The target is a bacterial enoyl-CoA hydratase.

Target sequence: MTNGYVAFLLPRSWQEKMTARLDGGRFCHCELMFEQNDDGTWKTVSSLPKTGVRLRHVTLEGSHWVKVPVVVDADLCKAWYALHTGQNYDWLGLVTTKLPFINGHKGKWFCSELVAALLGLSNAGSYGIEDLYRYVKQ

Starting binder sequence: RFSRSFQRLIFQLMDLIDDLTGSGDASRRDLDERLRAVRRALRPSLSPDEAAFLDELIDEARRAQ

Predicted structure:
């Protein structure tokens, strides 16, 4: 288990503002920053409507990002991402044992559902973006 | 808050709008015709709140063009 962040994006574009309204909260997107690299960037994972699940090496700086500290299992996040990209099937047993909601999910991921699942939250599919913010902020 | 099924529908519609405007081939008339068709097809099955949200989304998409 390591220290990380959930980063919540404040809306700017009309699409992002509609997304926040659709969620019923103040944010349009969230990402899980699960492990810091030596250069100060973060391994960061989320799901986007067009691209699906992605991993980036970024800092998510700027006033439109609200970062909330969390405790995360970085090794499980890496293993899950490797399985999702098809790069390594050897991790399937480990991920399904540690992240039970992941195994049952059949559809595309909302960003908040994926982040909630990777945090090991029960009933991860019930989390909207604002729901996740309120949970991690407490 | 809107249902998960409505949220997924709206994300699919936003993707369609982005594809139509991002291709550079779509005319404003063609976008308008497609958005009217979507509204006509969906409104009978939507709640008043869902219909109002759809109307606002379509208005925003038109204004952004």

Nothing here rests on measured binding; every structure and every effect is predicted.

## Mutant 1: F2I

Q: If we introduce F2I, should we expect the binder to improve?

A: No, expect a decline. The binder's F2, in its N-terminal loop, rests against target L22. With isoleucine the complex cannot be modelled reliably, so contacts cannot explain the loss. The starting design remains the parent, the best design so far, on which each mutant is built.

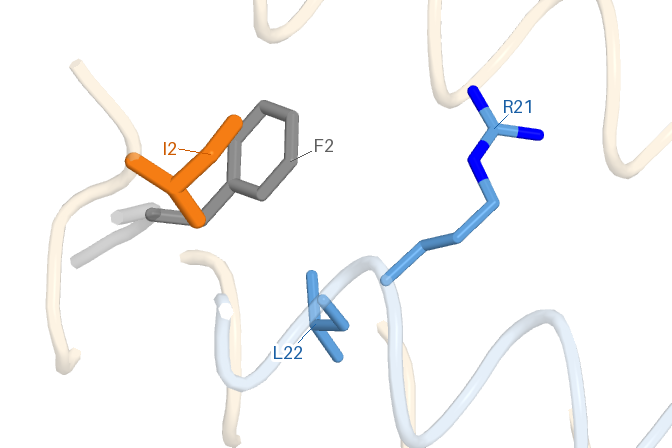
F2I beside target R21 and L22, with the old side chain in gray, the new one in orange and target residues in blue. Each close-up shows one of several predicted models, with close polar atoms joined by dashes; the text goes by what most predictions agree on, which may be fewer bonds.

## Mutant 2: I10V

Q: Is predicted binding preserved, improved or reduced following I10V?

A: Improved. Both side chains touch target L22 from binder helix 1. Elsewhere, binder R1 gains a hydrogen bond to the target's S126 backbone and contact with its G128, and binder I17 reaches target W14, although binder R8 loses its salt bridge to target E113. The smaller valine may let the helix settle better. I10V joins the parent.

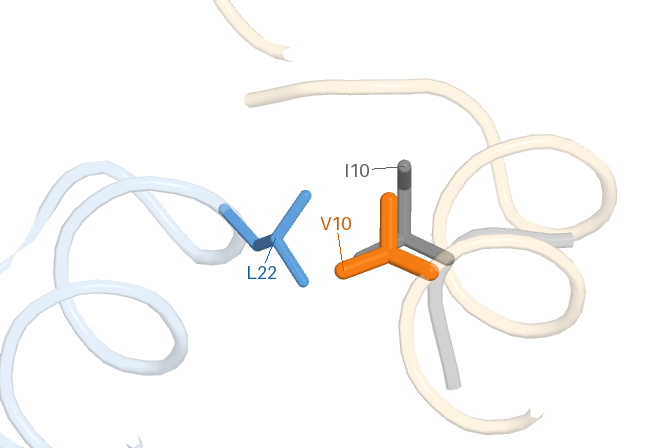
I10V beside target L22.

## Mutant 3: R4K

Q: Would R4K help or hurt the modelled interaction?

A: Neither, really. Lysine in helix 1 keeps arginine's contact with target F110, the salt bridge to E113 and the hydrogen bond to the G125 backbone. It gives up close packing with target E113 and the bond to the Y127 backbone, apparently at little cost. The parent keeps R4.

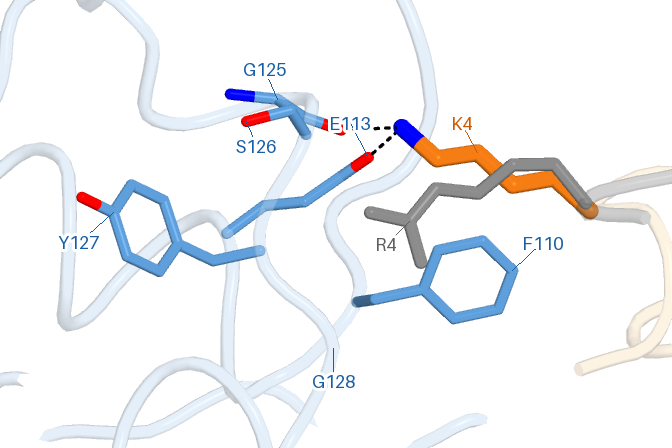
R4K with target F110, E113 and G125 through G128.

## Mutant 4: R1H

Q: Is R1H worth synthesizing if the goal is tighter binding?

A: No, it is predicted to bind worse. Binder R1 lies against target D23 and G128, hydrogen-bonds to the S126 backbone and forms a salt bridge with D131. Histidine only grazes target D23, probably lacking the reach and charge for more. A new contact between binder E60 and target M18 does not compensate, and R1 stays.

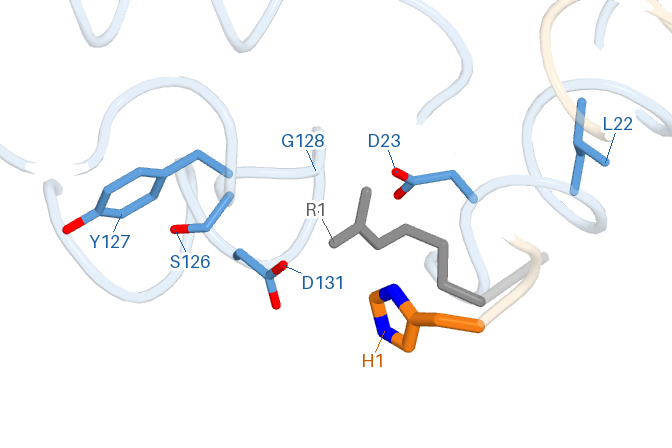
R1H with target D23, S126, G128 and D131.

## Mutant 5: D15E

Q: After D15E, is the binder expected to attach better than before?

A: No, less well. Binder D15 in helix 1 leans on target K50. Glutamate keeps that contact, adding a hydrogen bond to the K50 backbone and a salt bridge to target K108, while binder R1 loses touch with target G128. These changes do not readily explain the decline; added contacts are no guarantee of improvement. D15 stays.

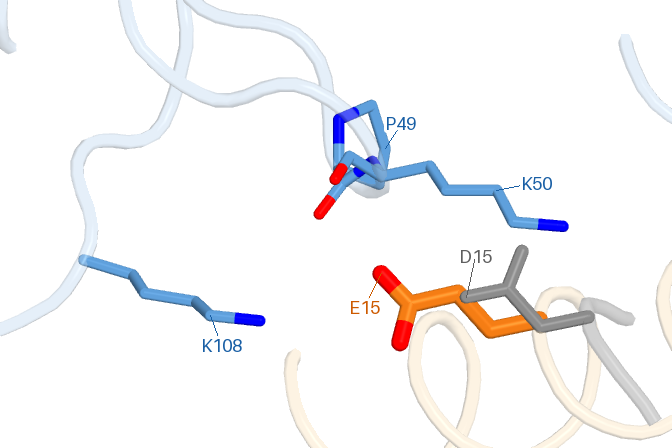
D15E near target P49, K50 and K108.

## Mutant 6: M14H

Q: Should M14H go into an affinity-maturation round?

A: No; it is predicted to undermine binding severely. Binder M14 in helix 1 nestles against target Q15 and M18, whereas the mutant has no dependable placement on the target. A polar imidazole ring may be a poor partner for this partly nonpolar surface. The substitution is dropped.

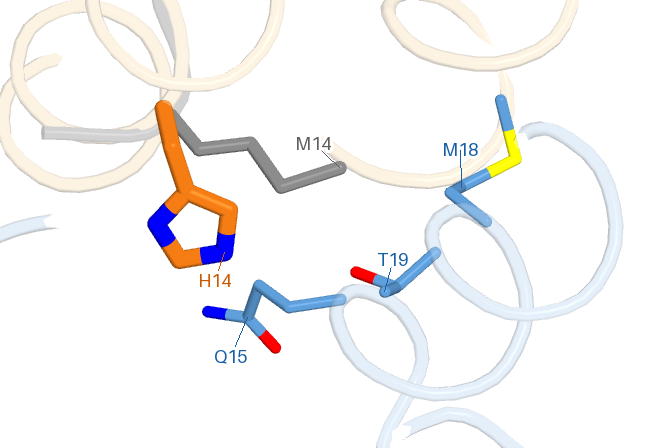
M14H laid onto the parent's pose, near target Q15, M18 and T19.

## Mutant 7: R8K

Q: If we introduce R8K, should we expect an improvement?

A: No, expect weaker binding. Binder R8 in helix 1 lies on target F110 and hydrogen-bonds to the K108 backbone; lysine makes no lasting contact. Binder Q7 gains a bond to the target's L22 backbone, but binder R1 lets go of target D23, S126 and G128. Since the charge is unchanged, arginine's flat guanidinium group seems to matter. R8 stays.

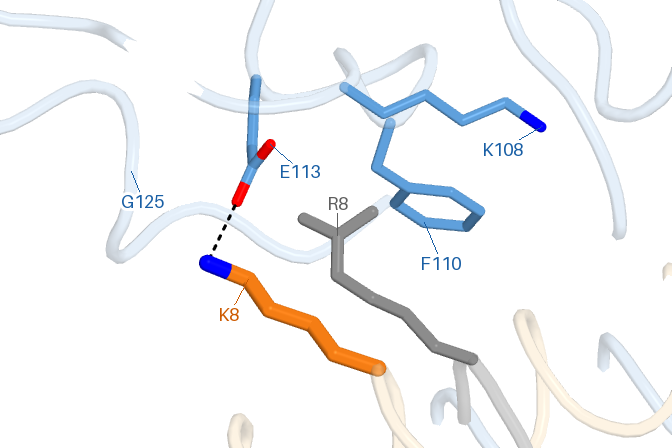
R8K with target K108, F110, E113 and G125.

## Mutant 8: E56D

Q: Does E56D preserve, improve or reduce computed binding?

A: It improves it. Binder E56 in helix 3 forms a salt bridge with target R21. Aspartate keeps the bridge and also fits against that arginine, so the shorter side chain may make a snugger pair. This comes despite binder I17 leaving target W14 and binder D18 losing a hydrogen bond to target Q15. The parent now carries I10V+E56D.

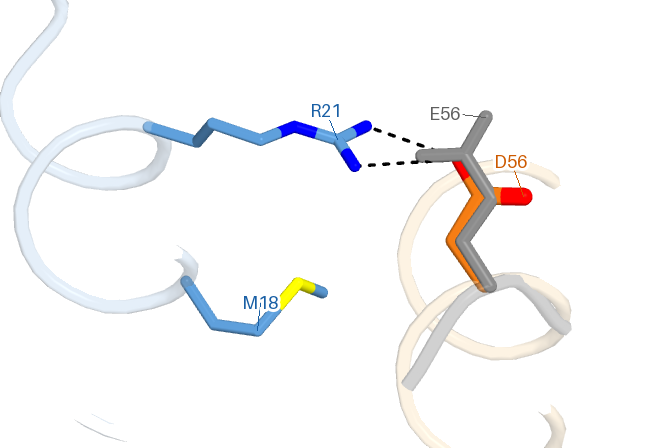
E56D beside target M18 and R21.

## Mutant 9: M14T

Q: Would M14T help or hurt the predicted interaction?

A: Hurt, and badly. Threonine holds neither of methionine's contacts with target Q15 and M18, probably because it is too short and polar. Binder R1 also slips from target D23, S126 and G128. New salt bridges, from binder R8 to target E113 and binder D15 to target K108, do not rescue the mutant. The parent is unchanged.

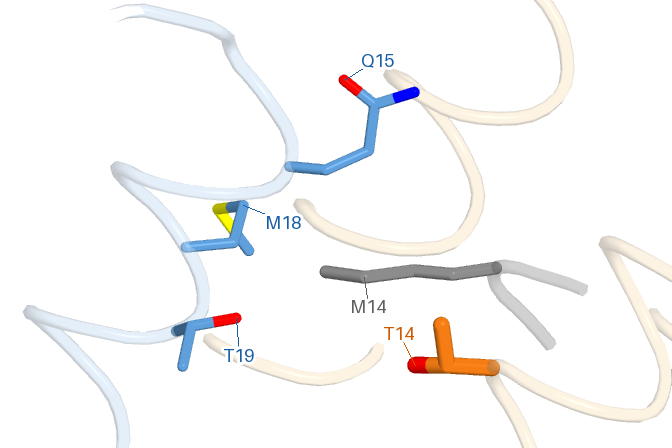
M14T near target Q15, M18 and T19.

## Mutant 10: F53D

Q: Is F53D worth making for tighter binding?

A: No, it is expected to bind far worse. Binder F53 in helix 3 covers target M18, R21 and L22. No trustworthy bound structure emerges with aspartate, plausibly because a small charged group replaces a large ring on a mostly hydrophobic patch. F53 stays.

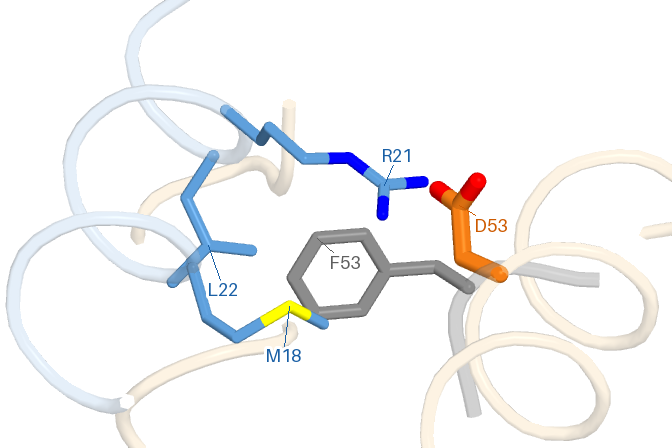
F53D superimposed on the parent's pose, with target M18, R21 and L22.

## Mutant 11: R4V

Q: With R4V, does the modelled binder attach better than before?

A: No, it attaches less well. Valine still touches target F110 but loses the salt bridge to E113 and the backbone bonds to G125 and Y127, suggesting that nonpolar contact alone is insufficient. Binder R1 switches its salt bridge from target D131 to D23 and loses its bond to S126, while binder M14 leaves target M18. R4 stays.

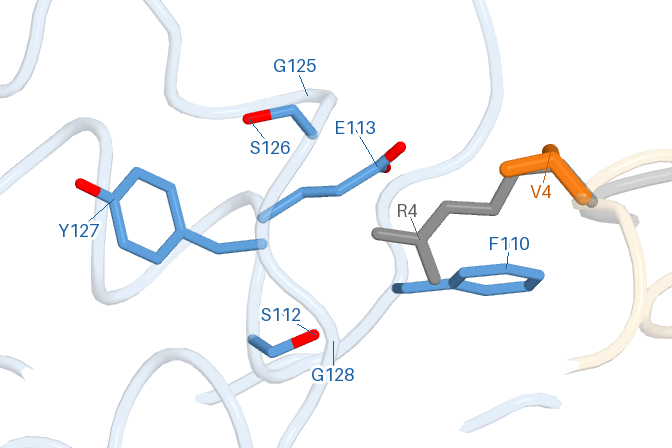
R4V with target F110, E113, G125 and Y127.

## Mutant 12: L57Q

Q: Does L57Q belong in an affinity-maturation round?

A: No; predicted binding falls sharply. Binder L57 in helix 3 sits against target W14 and M18, and the mutant's position on the target is uncertain. Glutamine's amide is likely costly to bury against these hydrophobic residues. The parent keeps L57.

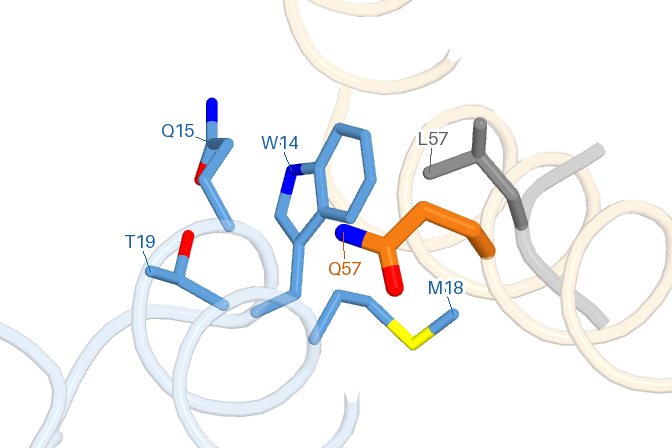
L57Q laid onto the parent's pose, near target W14, Q15, M18 and T19.

## Mutant 13: F2I

Q: If we introduce F2I into the I10V+E56D parent, should we expect it to improve?

A: No, expect a steep decline. Binder F2 presses on target L22, and their backbones share a hydrogen bond. Isoleucine merely brushes that leucine, and the neighbouring binder R1 loses target D23, S126 and G128. The phenyl ring may hold the N-terminal loop in place, which would fit the result in both parents. F2 stays.

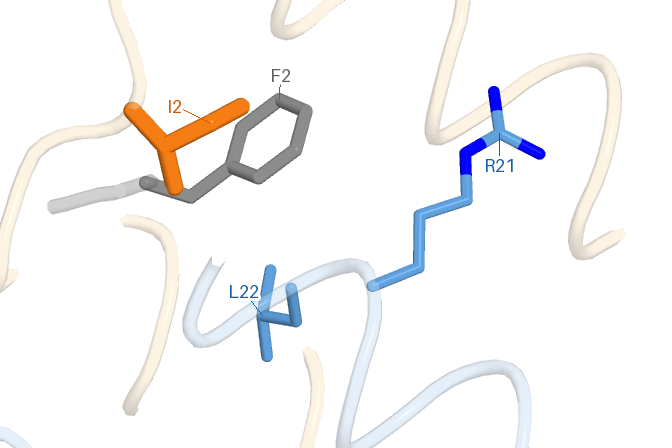
F2I next to target R21 and L22.

## Mutant 14: D15G

Q: Is predicted binding preserved, improved or reduced following D15G?

A: Greatly reduced. The contact with target K50 disappears, and binder R1 releases target D23, S126 and G128. Binder Q7 gains a bond to the target's L22 backbone and binder R8 a salt bridge to target E113, to no avail. Besides removing a side chain, glycine may destabilize helix 1. D15 stays.

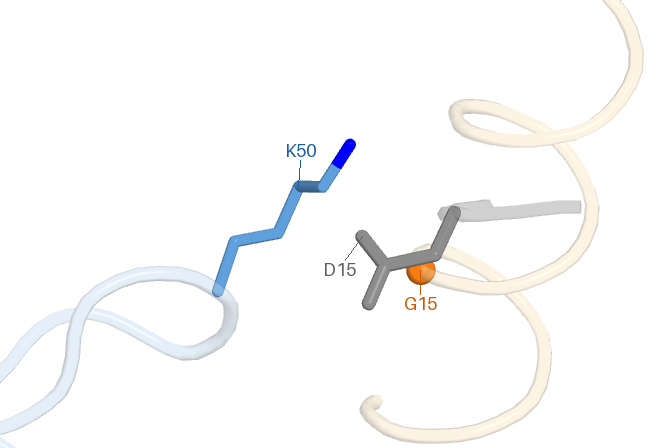
D15G beside target K50.

## Mutant 15: A61G

Q: Would A61G help or hurt the computed interaction?

A: Hurt. Binder A61 in helix 3 meets target W14, which glycine hardly reaches. Binder I17 regains target W14 and binder D18 its bond to target Q15, yet the lost methyl group seems to matter more, perhaps for both packing and helix stability. A61 stays.

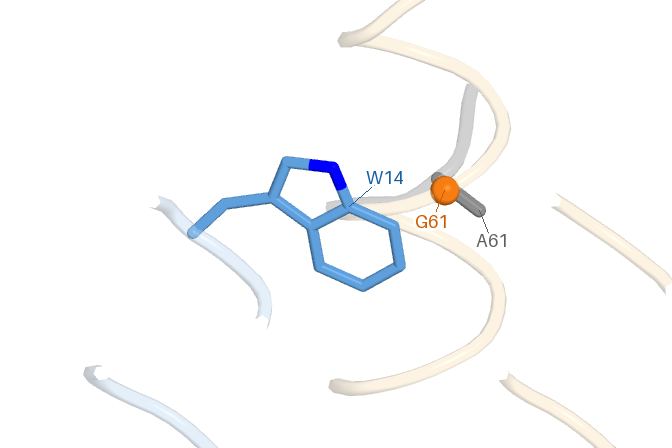
A61G beside target W14.

## Mutant 16: F53Y

Q: Is F53Y worth synthesizing if the goal is tighter binding?

A: Probably not; predicted binding looks unchanged. Tyrosine covers target M18, R21 and L22 as phenylalanine does, and adds a hydrogen bond to the M18 backbone. Target M18 also gains contact with binder E60 while losing binder M14. The ring appears to be what counts, with no net benefit from the hydroxyl. The parent keeps F53.

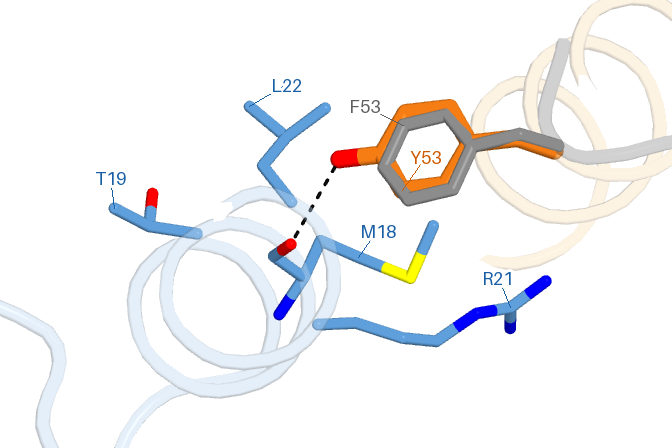
F53Y with target M18, T19, R21 and L22.

## Mutant 17: Q12Y

Q: After Q12Y, is the binder predicted to attach better?

A: No, less well. Neither glutamine nor tyrosine at this helix 1 position keeps up any contact with the target, so the contacts leave the decline unexplained. Q12 stays.

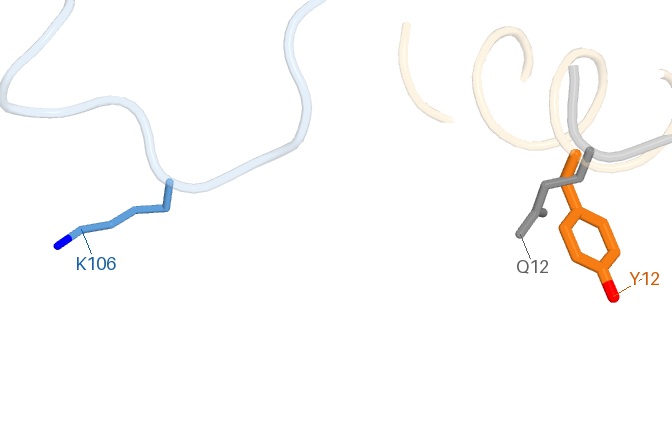
Q12Y near target K106.

## Mutant 18: M14F

Q: Should M14F go into an affinity-maturation round?

A: Yes; it is predicted to boost binding. Methionine touches target Q15 and M18, whereas phenylalanine touches target W14 and Q15. Binder D18 regains its hydrogen bond to target Q15, and binder E60 reaches target M18. In exchange, binder L57 leaves target W14, and binder D56 keeps only its salt bridge with target R21. Given the histidine and threonine results, this site seems to favor nonpolar bulk. M14F joins the parent.

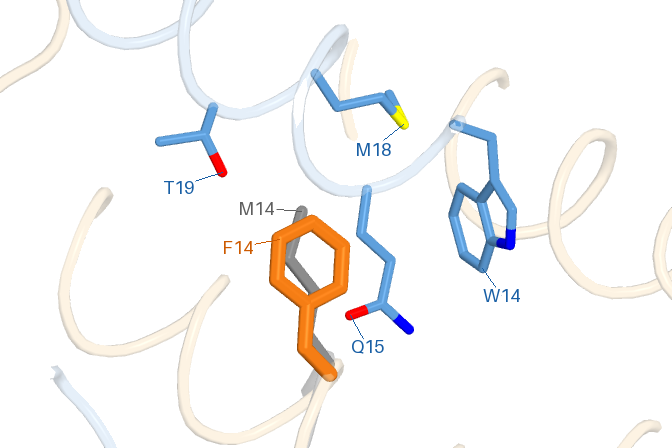
M14F with target W14, Q15, M18 and T19.

## Mutant 19: S23D

Q: If we introduce S23D, should we expect the binder to improve?

A: No, expect no meaningful change. Binder position 23, in helix 1, has no persistent contact with the target as either serine or aspartate, which probably explains its tolerance of the added charge. The parent keeps S23.

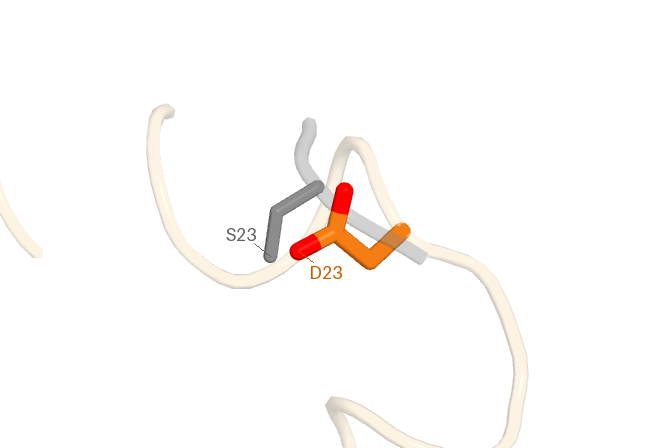
S23D, with no target residue close enough to be drawn.

## What the predictions favor

The best design is I10V+E56D+M14F. It is predicted to bind far better than the starting design, and its interface is modelled with confidence.

Final binder sequence: RFSRSFQRLVFQLFDLIDDLTGSGDASRRDLDERLRAVRRALRPSLSPDEAAFLDDLIDEARRAQ

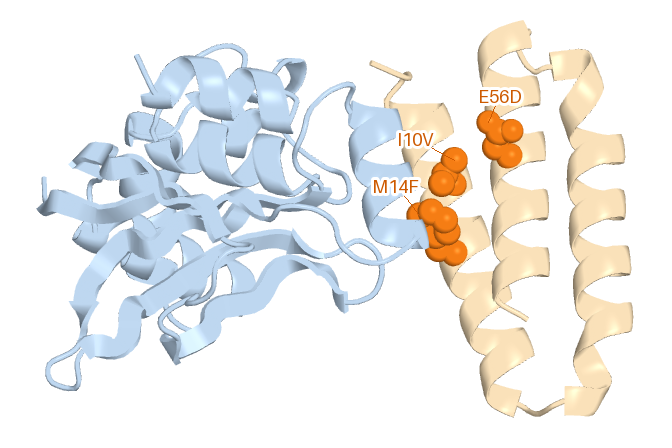
The whole final complex, with the target in pale blue, the binder in pale orange and the side chains of I10V+E56D+M14F as orange spheres.

The predictions favor a hydrophobic binder face against the target's helical W14, M18 and L22. On the binder, that means phenylalanine at 2 and 14, a compact valine at 10, phenylalanine or tyrosine at 53, leucine at 57 and alanine at 61. Binder F6, Q7, F11, I17, E60 and A64 also line the interface, though no mutant tests them.

Around this face, side-chain shape appears to matter alongside charge. Arginine is favored at binder position 1, reaching target D131 and the S126 backbone, and at 8, meeting target F110 and the K108 backbone. Position 4 accepts either arginine or lysine. Aspartate does better than glutamate at binder positions 15 and 56, facing target K50 and R21 respectively.

The predictions argue against the polar replacements tried at binder position 14, aspartate at 53, glutamine at 57, branched aliphatic residues at 2 or 4, and glycine at helical positions 15 or 61. Tyrosine at 12 is also disfavored, even without a target contact. An extra hydrogen bond or salt bridge is not enough to expect tighter binding, so each substitution is best judged across the whole interface.